Binding RusA with a 74-residue minibinder

How can a small protein grip a surface where oily and polar groups lie side by side? This site on the crossover junction endodeoxyribonuclease RusA mixes aromatic rings and prolines with hydroxyl, amide and acidic groups, spread over helix, strand and loop. Whatever a binder covers there must give up some of its contact with water.

The target sequence is MTLMLTLPWPPAGLSPNARTHWAKLAKLKRQYREACAWTATSQGARPVKADTLHLTLTFVPPTRRQYDLDNALARMKAGLDGLADVLRVDDSRWSLTIRKAPEGEVGGMVRVEVTP

The starting binder sequence is EPKIRLTAVLFLNTLIVVDPNGKVQVLPVDLKENSSETVTFTDSKGREAEITVTRKDGKVTATASGKHEVDLRQ

Predicted complex (target, then binder):
Amino acid sequence: MTLMLTLPWPPAGLSPNARTHWAKLAKLKRQYREACAWTATSQGARPVKADTLHLTLTFVPPTRRQYDLDNALARMKAGLDGLADVLRVDDSRWSLTIRKAPEGEVGGMVRVEVTP
Amino acid sequence: EPKIRLTAVLFLNTLIVVDPNGKVQVLPVDLKENSSETVTFTDSKGREAEITVTRKDGKVTATASGKHEVDLRQ
Repeated sequence: MTLMLTLPWPPAGLSPNARTHWAKLAKLKRQYREACAWTATSQGARPVKADTLHLTLTFVPPTRRQYDLDNALARMKAGLDGLADVLRVDDSRWSLTIRKAPEGEVGGMVRVEVTP
Repeated sequence: EPKIRLTAVLFLNTLIVVDPNGKVQVLPVDLKENSSETVTFTDSKGREAEITVTRKDGKVTATASGKHEVDLRQ
């Protein structure tokens, strides 16, 4: 069964290139983790009975500004931890596809397709 | 006539809104202290609600227009 989710855009302060103060970084990680978990649950995400999962992440940026997909993925780490909390499949058992939304599309979100 | 209940969370500059059928919109807001911002949510049945979020003294509240009401989670 395929699960389709929309998650909030990963904040810039979570970038590995950011110089976010350690206390603010910890708070931001916790907030993003909780926001992603709540958002996933609100959309019907529940524990999945499967050995492995494939996640397709489609990044829909908040502006037309250029961004690096690998940086965006790194920024999502805490949010994906929140999603793992909900799905109850260890992230070591995930495979990923990451892509950008079509050129010019903006929204400030990440679409996630979860395929057992 | 009961109102259609929406649930929302404000995460930084993002308002996350969900309707009773699980439709989610992730809506950018630029909510400064002592200000209000209004965004449009389209629910799972295509009905639009204007959601106004207000920040005052560090506290955030939200209201919805018309046939909708919104419960802002802390």

Every structure and outcome here comes from computation, with nothing measured at the bench. Each swap is made in the binder and judged against the reference, the best design so far, which at first is the starting sequence.

Would Arg73Lys be an expected gain or loss for binding to RusA?

Prediction: Neither one. The swap keeps a positive charge at this binder loop position. Neither version can be placed reliably on the target, so there are no contacts to compare, and the reference is unchanged.

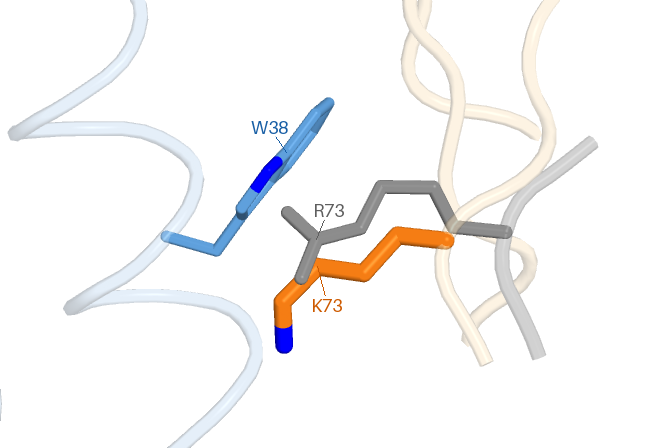
Arg73Lys is shown with target Trp38, with the old side chain gray, the new one orange and the target blue. Each close-up shows one of several predicted models, with close polar atoms joined by dashes; a bond that most other predictions lack is treated as absent in the text.

Does Phe11Ala hurt the binder's modelled binding?

Prediction: Yes, it hurts. Alanine removes an aromatic ring from the binder's first strand. Lost nonpolar surface is a possible cause, but the binder's placement is too uncertain to tell. Phe11 stays.

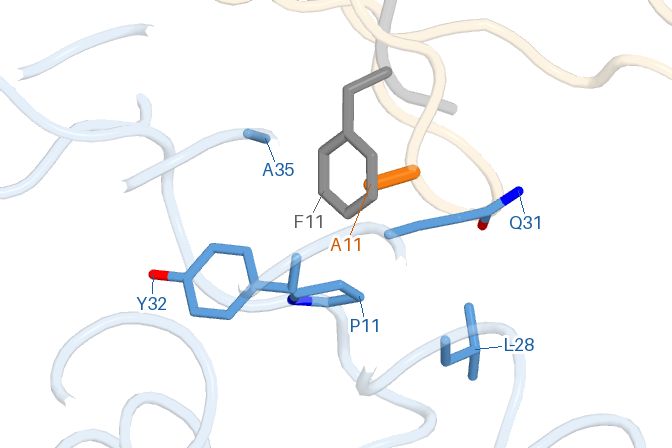
Phe11Ala is shown with target Pro11, Leu28, Gln31, Tyr32 and Ala35.

Does Val24His disrupt the computed association with RusA?

Prediction: Yes, association suffers. A small hydrophobic side chain on the binder's third strand becomes a larger, more polar ring. No dependable contacts explain the result, and Val24 is kept.

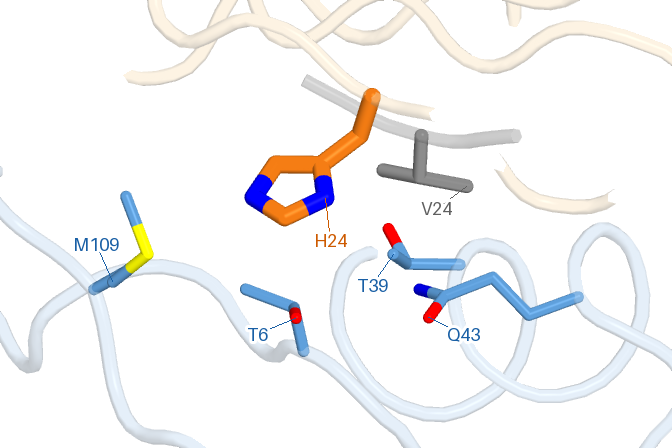
Val24His is shown with target Thr6, Thr39, Gln43 and Met109.

If the reference acquires Phe11Met, which way does predicted binding move?

Prediction: Downward, most likely. Methionine is hydrophobic but flexible, so greasiness alone seems unable to replace the ring. The bound arrangement remains unsettled, and the swap is dropped.

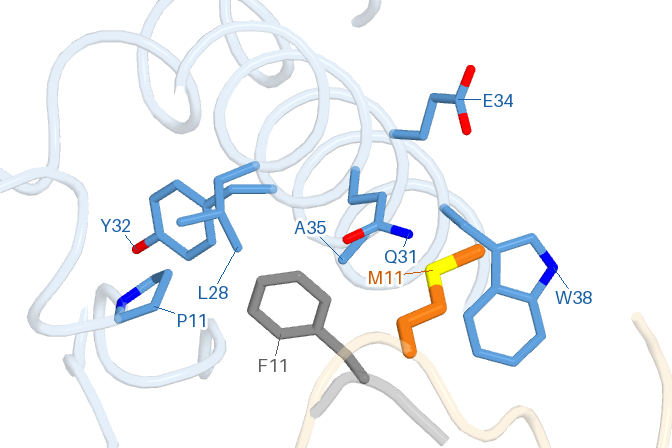
Phe11Met is shown with target residues including Pro11, Tyr32, Ala35 and Trp38.

Does Val24Lys reduce how well the binder is expected to hold on?

Prediction: Yes, the hold is reduced. Lysine puts a long, charged chain in place of compact valine. With no trustworthy model of the complex, the cause stays open, and the reference keeps valine.

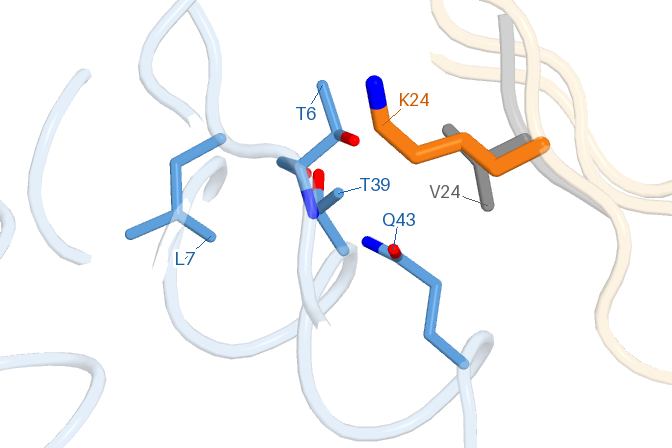
Val24Lys is shown with target Thr6, Leu7, Thr39 and Gln43.

Would Phe11Gln be a gain or a loss for modelled binding?

Prediction: A loss. A polar amide replaces the ring and, like alanine and methionine, falls short of it. Contacts again cannot be assigned, and the starting sequence remains the reference.

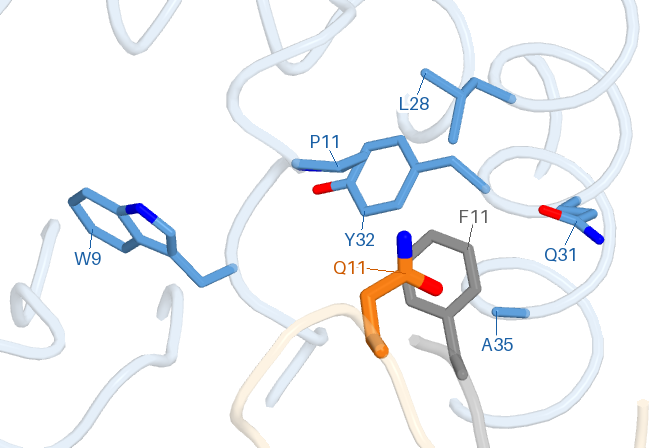
Phe11Gln is shown with target residues including Trp9, Pro11, Gln31 and Tyr32.

Does Val9Met hurt computed binding?

Prediction: No, it helps greatly. The binder now has a credible placement, in which Met9, on its first strand, rests against Ala35 and Trp38 of the target helix. Methionine reaches farther than valine and can bend along an indole ring, which plausibly helps seat the strand. This design becomes the reference.

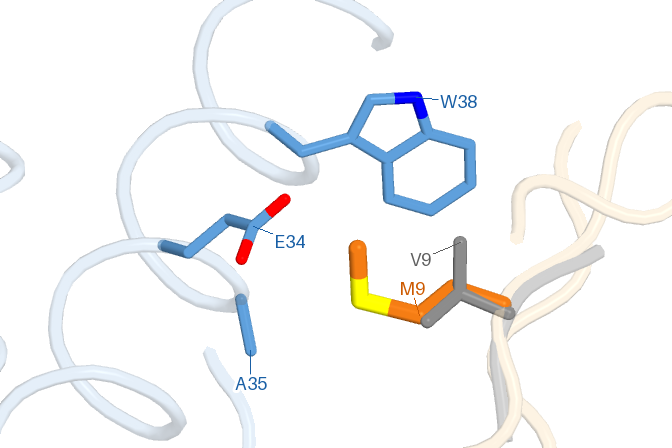
Val9Met is shown with target Glu34, Ala35 and Trp38.

Does Thr7Arg disrupt the predicted association?

Prediction: No, association is promoted. Threonine at this first-strand position only grazes target Trp38. Arginine lies against both Trp38 and Ser42 and forms a hydrogen bond to the serine. Its longer reach, the new bond or both may account for the gain. Arg7 joins Met9 in the reference.

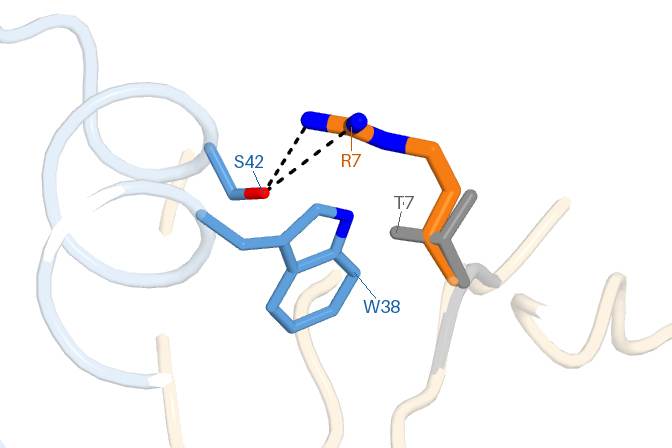
Thr7Arg is shown with target Trp38 and Ser42.

If the reference acquires Ile16Met + Val24Asn, where does modelled binding go?

Prediction: Most likely a long way down. On the binder's second strand, Ile16 contacts target Pro8 and Trp38; methionine keeps Pro8 but trades the tryptophan for Ala35 and Thr39. Binder Val24 sits against target Thr6 and Gln43; asparagine keeps Gln43 and hydrogen bonds to Thr6.

New contacts from binder Phe11 to target Pro8 and from binder Val26 to target Thr6 do not rescue the design. Leaving Trp38 could be costly, as could taking an amide out of water, but neither swap is tested alone. Both are discarded.

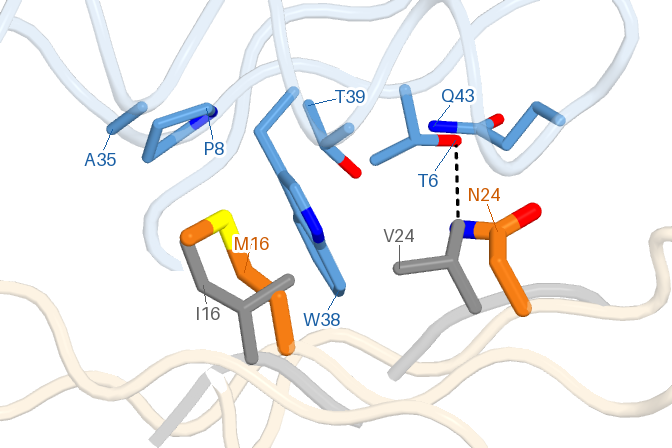
Ile16Met + Val24Asn is shown with target Thr6, Pro8, Ala35, Trp38, Thr39 and Gln43.

Does Arg73Ile loosen the binder's expected hold?

Prediction: Yes, the hold weakens. From its loop, binder Arg73 leans on target Trp38 and forms a salt bridge with Glu34. Isoleucine still touches the tryptophan but cannot pair with the acid, and binder Arg7 also stops packing against target Ser42. Either loss may contribute. Arg73 stays.

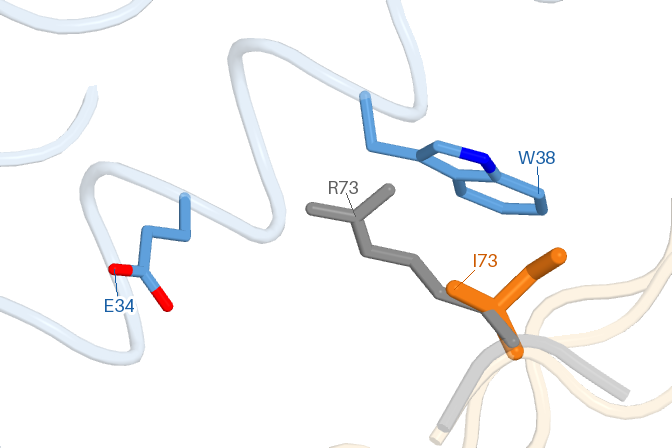
Arg73Ile is shown with target Glu34 and Trp38.

Would Gly22His be a gain or a loss for computed binding?

Prediction: A loss. Gly22, on the binder's third strand, lightly brushes target Ser42 and Gln43. Histidine makes fuller contact with Gln43, while binder Arg7 loses its packing against Ser42. A side chain here may disturb the neighboring fit or a backbone shape suited to glycine. The swap is dropped.

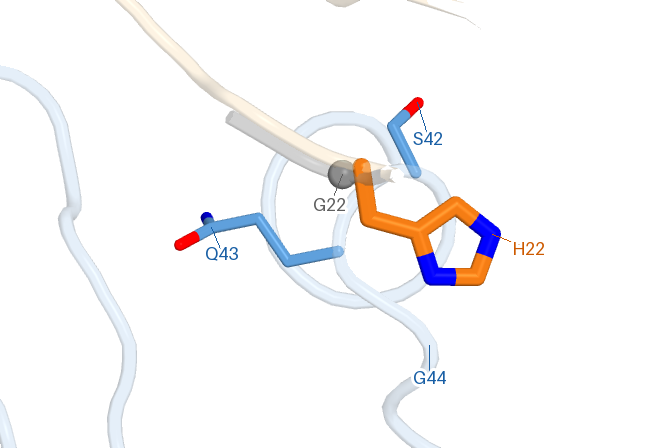
Gly22His is shown with target Ser42, Gln43 and Gly44.

Does Met9Gly hurt predicted binding?

Prediction: Yes, severely. Methionine's packing against target Ala35 and Trp38 shrinks to a faint touch on Trp38. Binder Arg7 also comes off that ring, and binder Arg73 loses its salt bridge to target Glu34. Met9 appears to support the contacts around it, and it is retained.

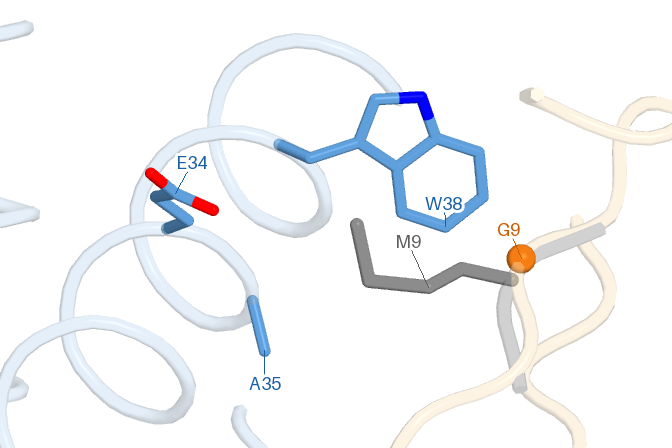
Met9Gly is shown with target Glu34, Ala35 and Trp38.

Does Phe11Ser + Arg73Val disrupt the modelled association?

Prediction: Yes, by a wide margin. Binder Phe11 nestles among target Pro11, Gln31, Tyr32 and Ala35, whereas serine loses the proline and only skims the rest. Valine at binder position 73 keeps target Trp38 but gives up the Glu34 salt bridge. Added contacts from binder Leu12 to target Gln31 and from binder Val26 to target Pro8 fail to compensate. Both swaps remove interactions, so their shares are unknown, and neither is kept.

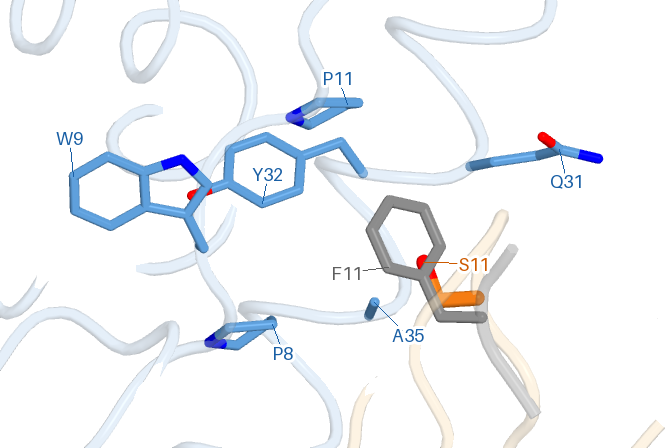
The Phe11Ser swap is shown with target residues including Pro11, Gln31, Tyr32 and Ala35.

Supposing the reference takes on Val18Met, which way does expected binding move?

Prediction: Sharply downward, most likely. Val18, on the binder's second strand, fits against target Trp38 and Ser42. Methionine retains only Trp38, and the binder shifts on the target. Binder Ile16 picks up target Ala35, and binder Val24 picks up Trp38 and Ser42. Meanwhile binder Arg7 loses its packing against Ser42, and binder Leu12 leaves target Pro11 and Leu28. The longer chain probably cannot fit without displacing its neighbors, and Val18 stays.

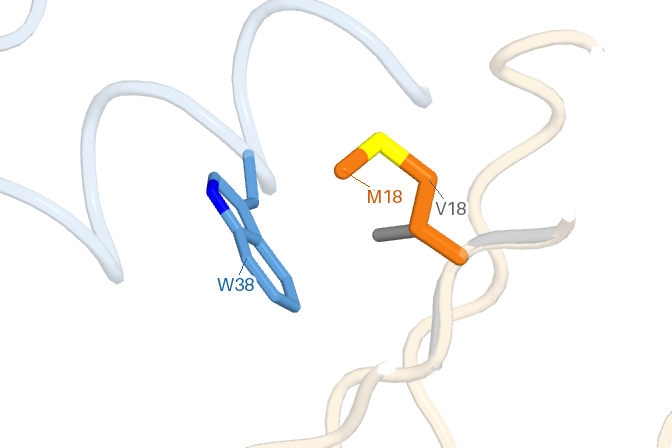
Val18Met is shown with target Trp38, with the old binder overlaid on the new placement.

Would Phe11Ile be a predicted gain or loss for binding?

Prediction: A large loss. Isoleucine still meets target Gln31, Tyr32 and Ala35 but no longer reaches target Pro11. A new contact between binder Val24 and target Thr39 does not make up the difference. A branched aliphatic chain seems a poor substitute for a flat ring, which can lie against proline. The reference keeps Phe11.

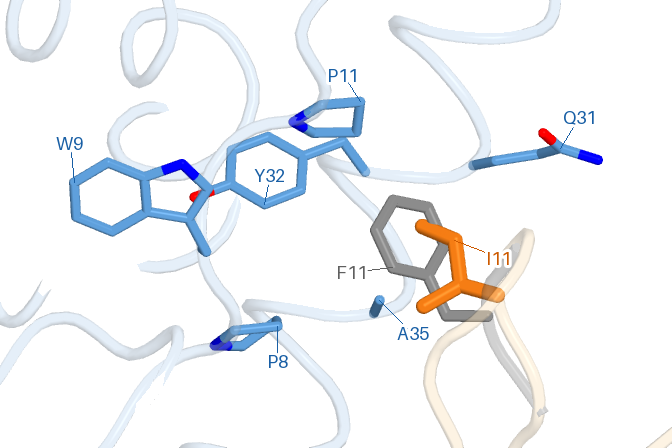
Phe11Ile is shown with target residues including Pro11, Gln31, Tyr32 and Ala35.

Does Phe11Tyr hurt modelled binding?

Prediction: Yes, a great deal. Tyrosine touches target Pro11, Gln31, Tyr32 and Ala35 just as phenylalanine does, so the contacts do not explain the drop. The added hydroxyl may be crowded or cut off from water, though that is conjecture. The swap is rejected.

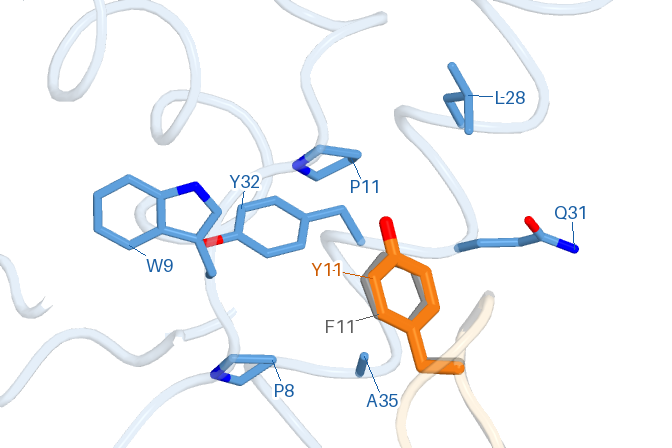
Phe11Tyr is shown with target residues including Pro11, Leu28, Gln31, Tyr32 and Ala35.

Does Arg7Lys + Val26Phe disrupt the computed association?

Prediction: No, association improves. Binder Lys7 stays against target Trp38 but gives up arginine's packing and hydrogen bond with Ser42. On the binder's third strand, Val26 hardly reaches target Thr6, Gly107 and Gly108, whereas phenylalanine spreads across Thr6, Leu7, Pro8 and Met109. Covering this largely nonpolar patch is a plausible source of the gain, but the swaps arrive together, so neither can be credited alone. Both enter the reference.

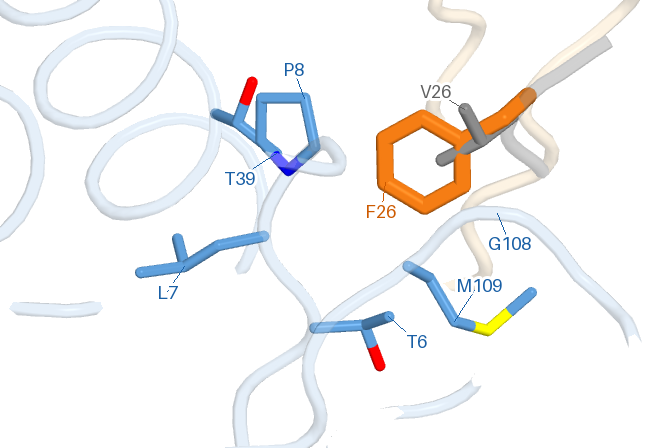
The Val26Phe swap is shown with target residues including Thr6, Leu7, Pro8 and Met109.

If this reference acquires Arg73Lys, where does predicted binding go?

Prediction: Probably nowhere; it stays about level. In this background, binder Arg73 contacts target Trp38 without a salt bridge. Lysine keeps Trp38 and both touches and pairs with Glu34. The ion pair may only repay the cost of pulling its charges from water. The reference keeps arginine.

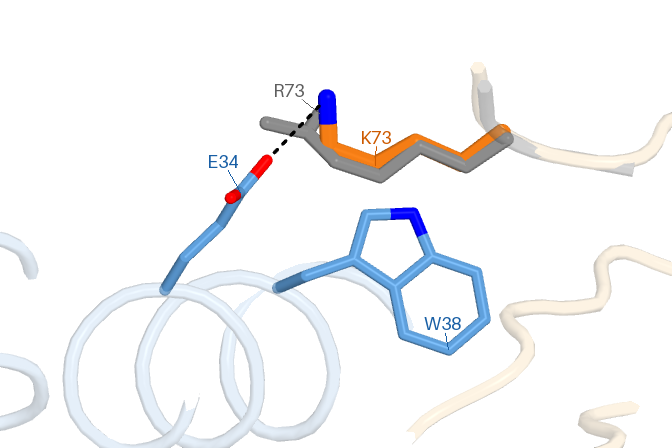
Arg73Lys is shown with target Glu34 and Trp38.

Does Gly22Leu reduce the binder's modelled hold on RusA?

Prediction: Yes, the hold is reduced. Leucine settles against target Gln43, which glycine only brushes, so the contacts offer no clear cause. Since histidine also loses here, added bulk or reduced backbone freedom is a likelier explanation than polarity. Gly22 stays.

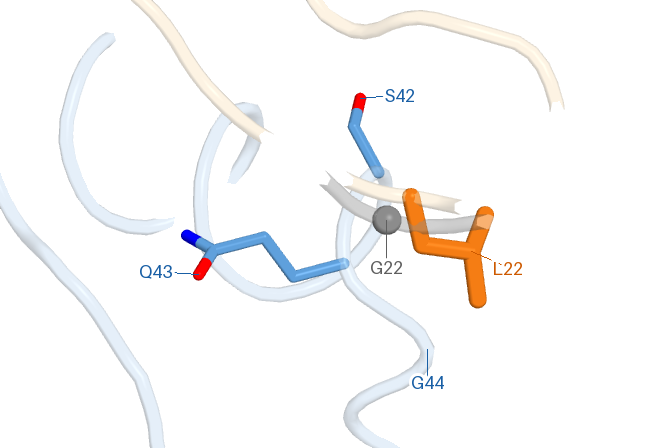
Gly22Leu is shown with target Ser42, Gln43 and Gly44.

The best design overall differs from the start by Thr7Lys + Val9Met + Val26Phe. It is predicted to bind far better than the start, and its interface is modelled with confidence.

Its sequence is EPKIRLKAMLFLNTLIVVDPNGKVQFLPVDLKENSSETVTFTDSKGREAEITVTRKDGKVTATASGKHEVDLRQ

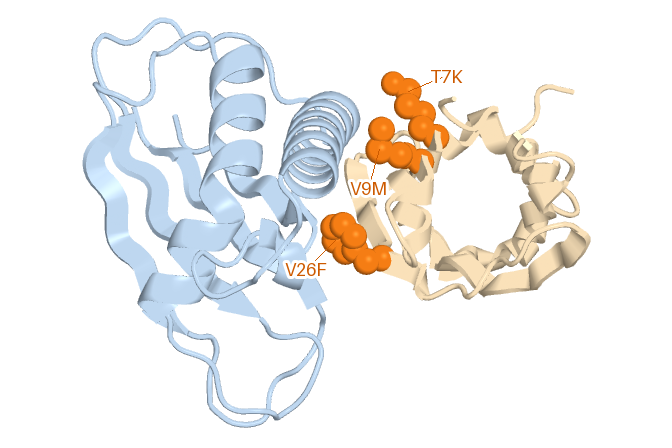
The whole final complex is shown with the target pale blue, the binder pale orange and the side chains that differ from the start as orange spheres.

The predictions favor a largely hydrophobic binder sheet, much of it gathered around target Trp38. Binder Met9 supplies the reach to cover that ring and Ala35, while Ile16 spans Trp38 and target Pro8, and compact Val18 fits against Trp38, Ser42 and Gln43. Long, positively charged side chains suit binder positions 7 and 73, where they also lie on the tryptophan. The best design manages without either their hydrogen bond to Ser42 or their salt bridge to Glu34.

Beyond Trp38, the predictions favor phenylalanine at binder position 11, against target Pro8, Pro11, Gln31, Tyr32 and Ala35, with binder Leu12 alongside on target Pro11 and Leu28. On the third strand, the favored design uses small, nonpolar Val24 against target Thr6 and Gln43, and the broad ring of Phe26, tested only together with Lys7, against target Thr6, Leu7, Pro8 and Met109.

In the binder, the predictions argue against stripping the side chain from position 9, lengthening Val18, adding bulk at Gly22, making position 24 polar or charged, putting a short branched residue at 73, or replacing Phe11, even with tyrosine.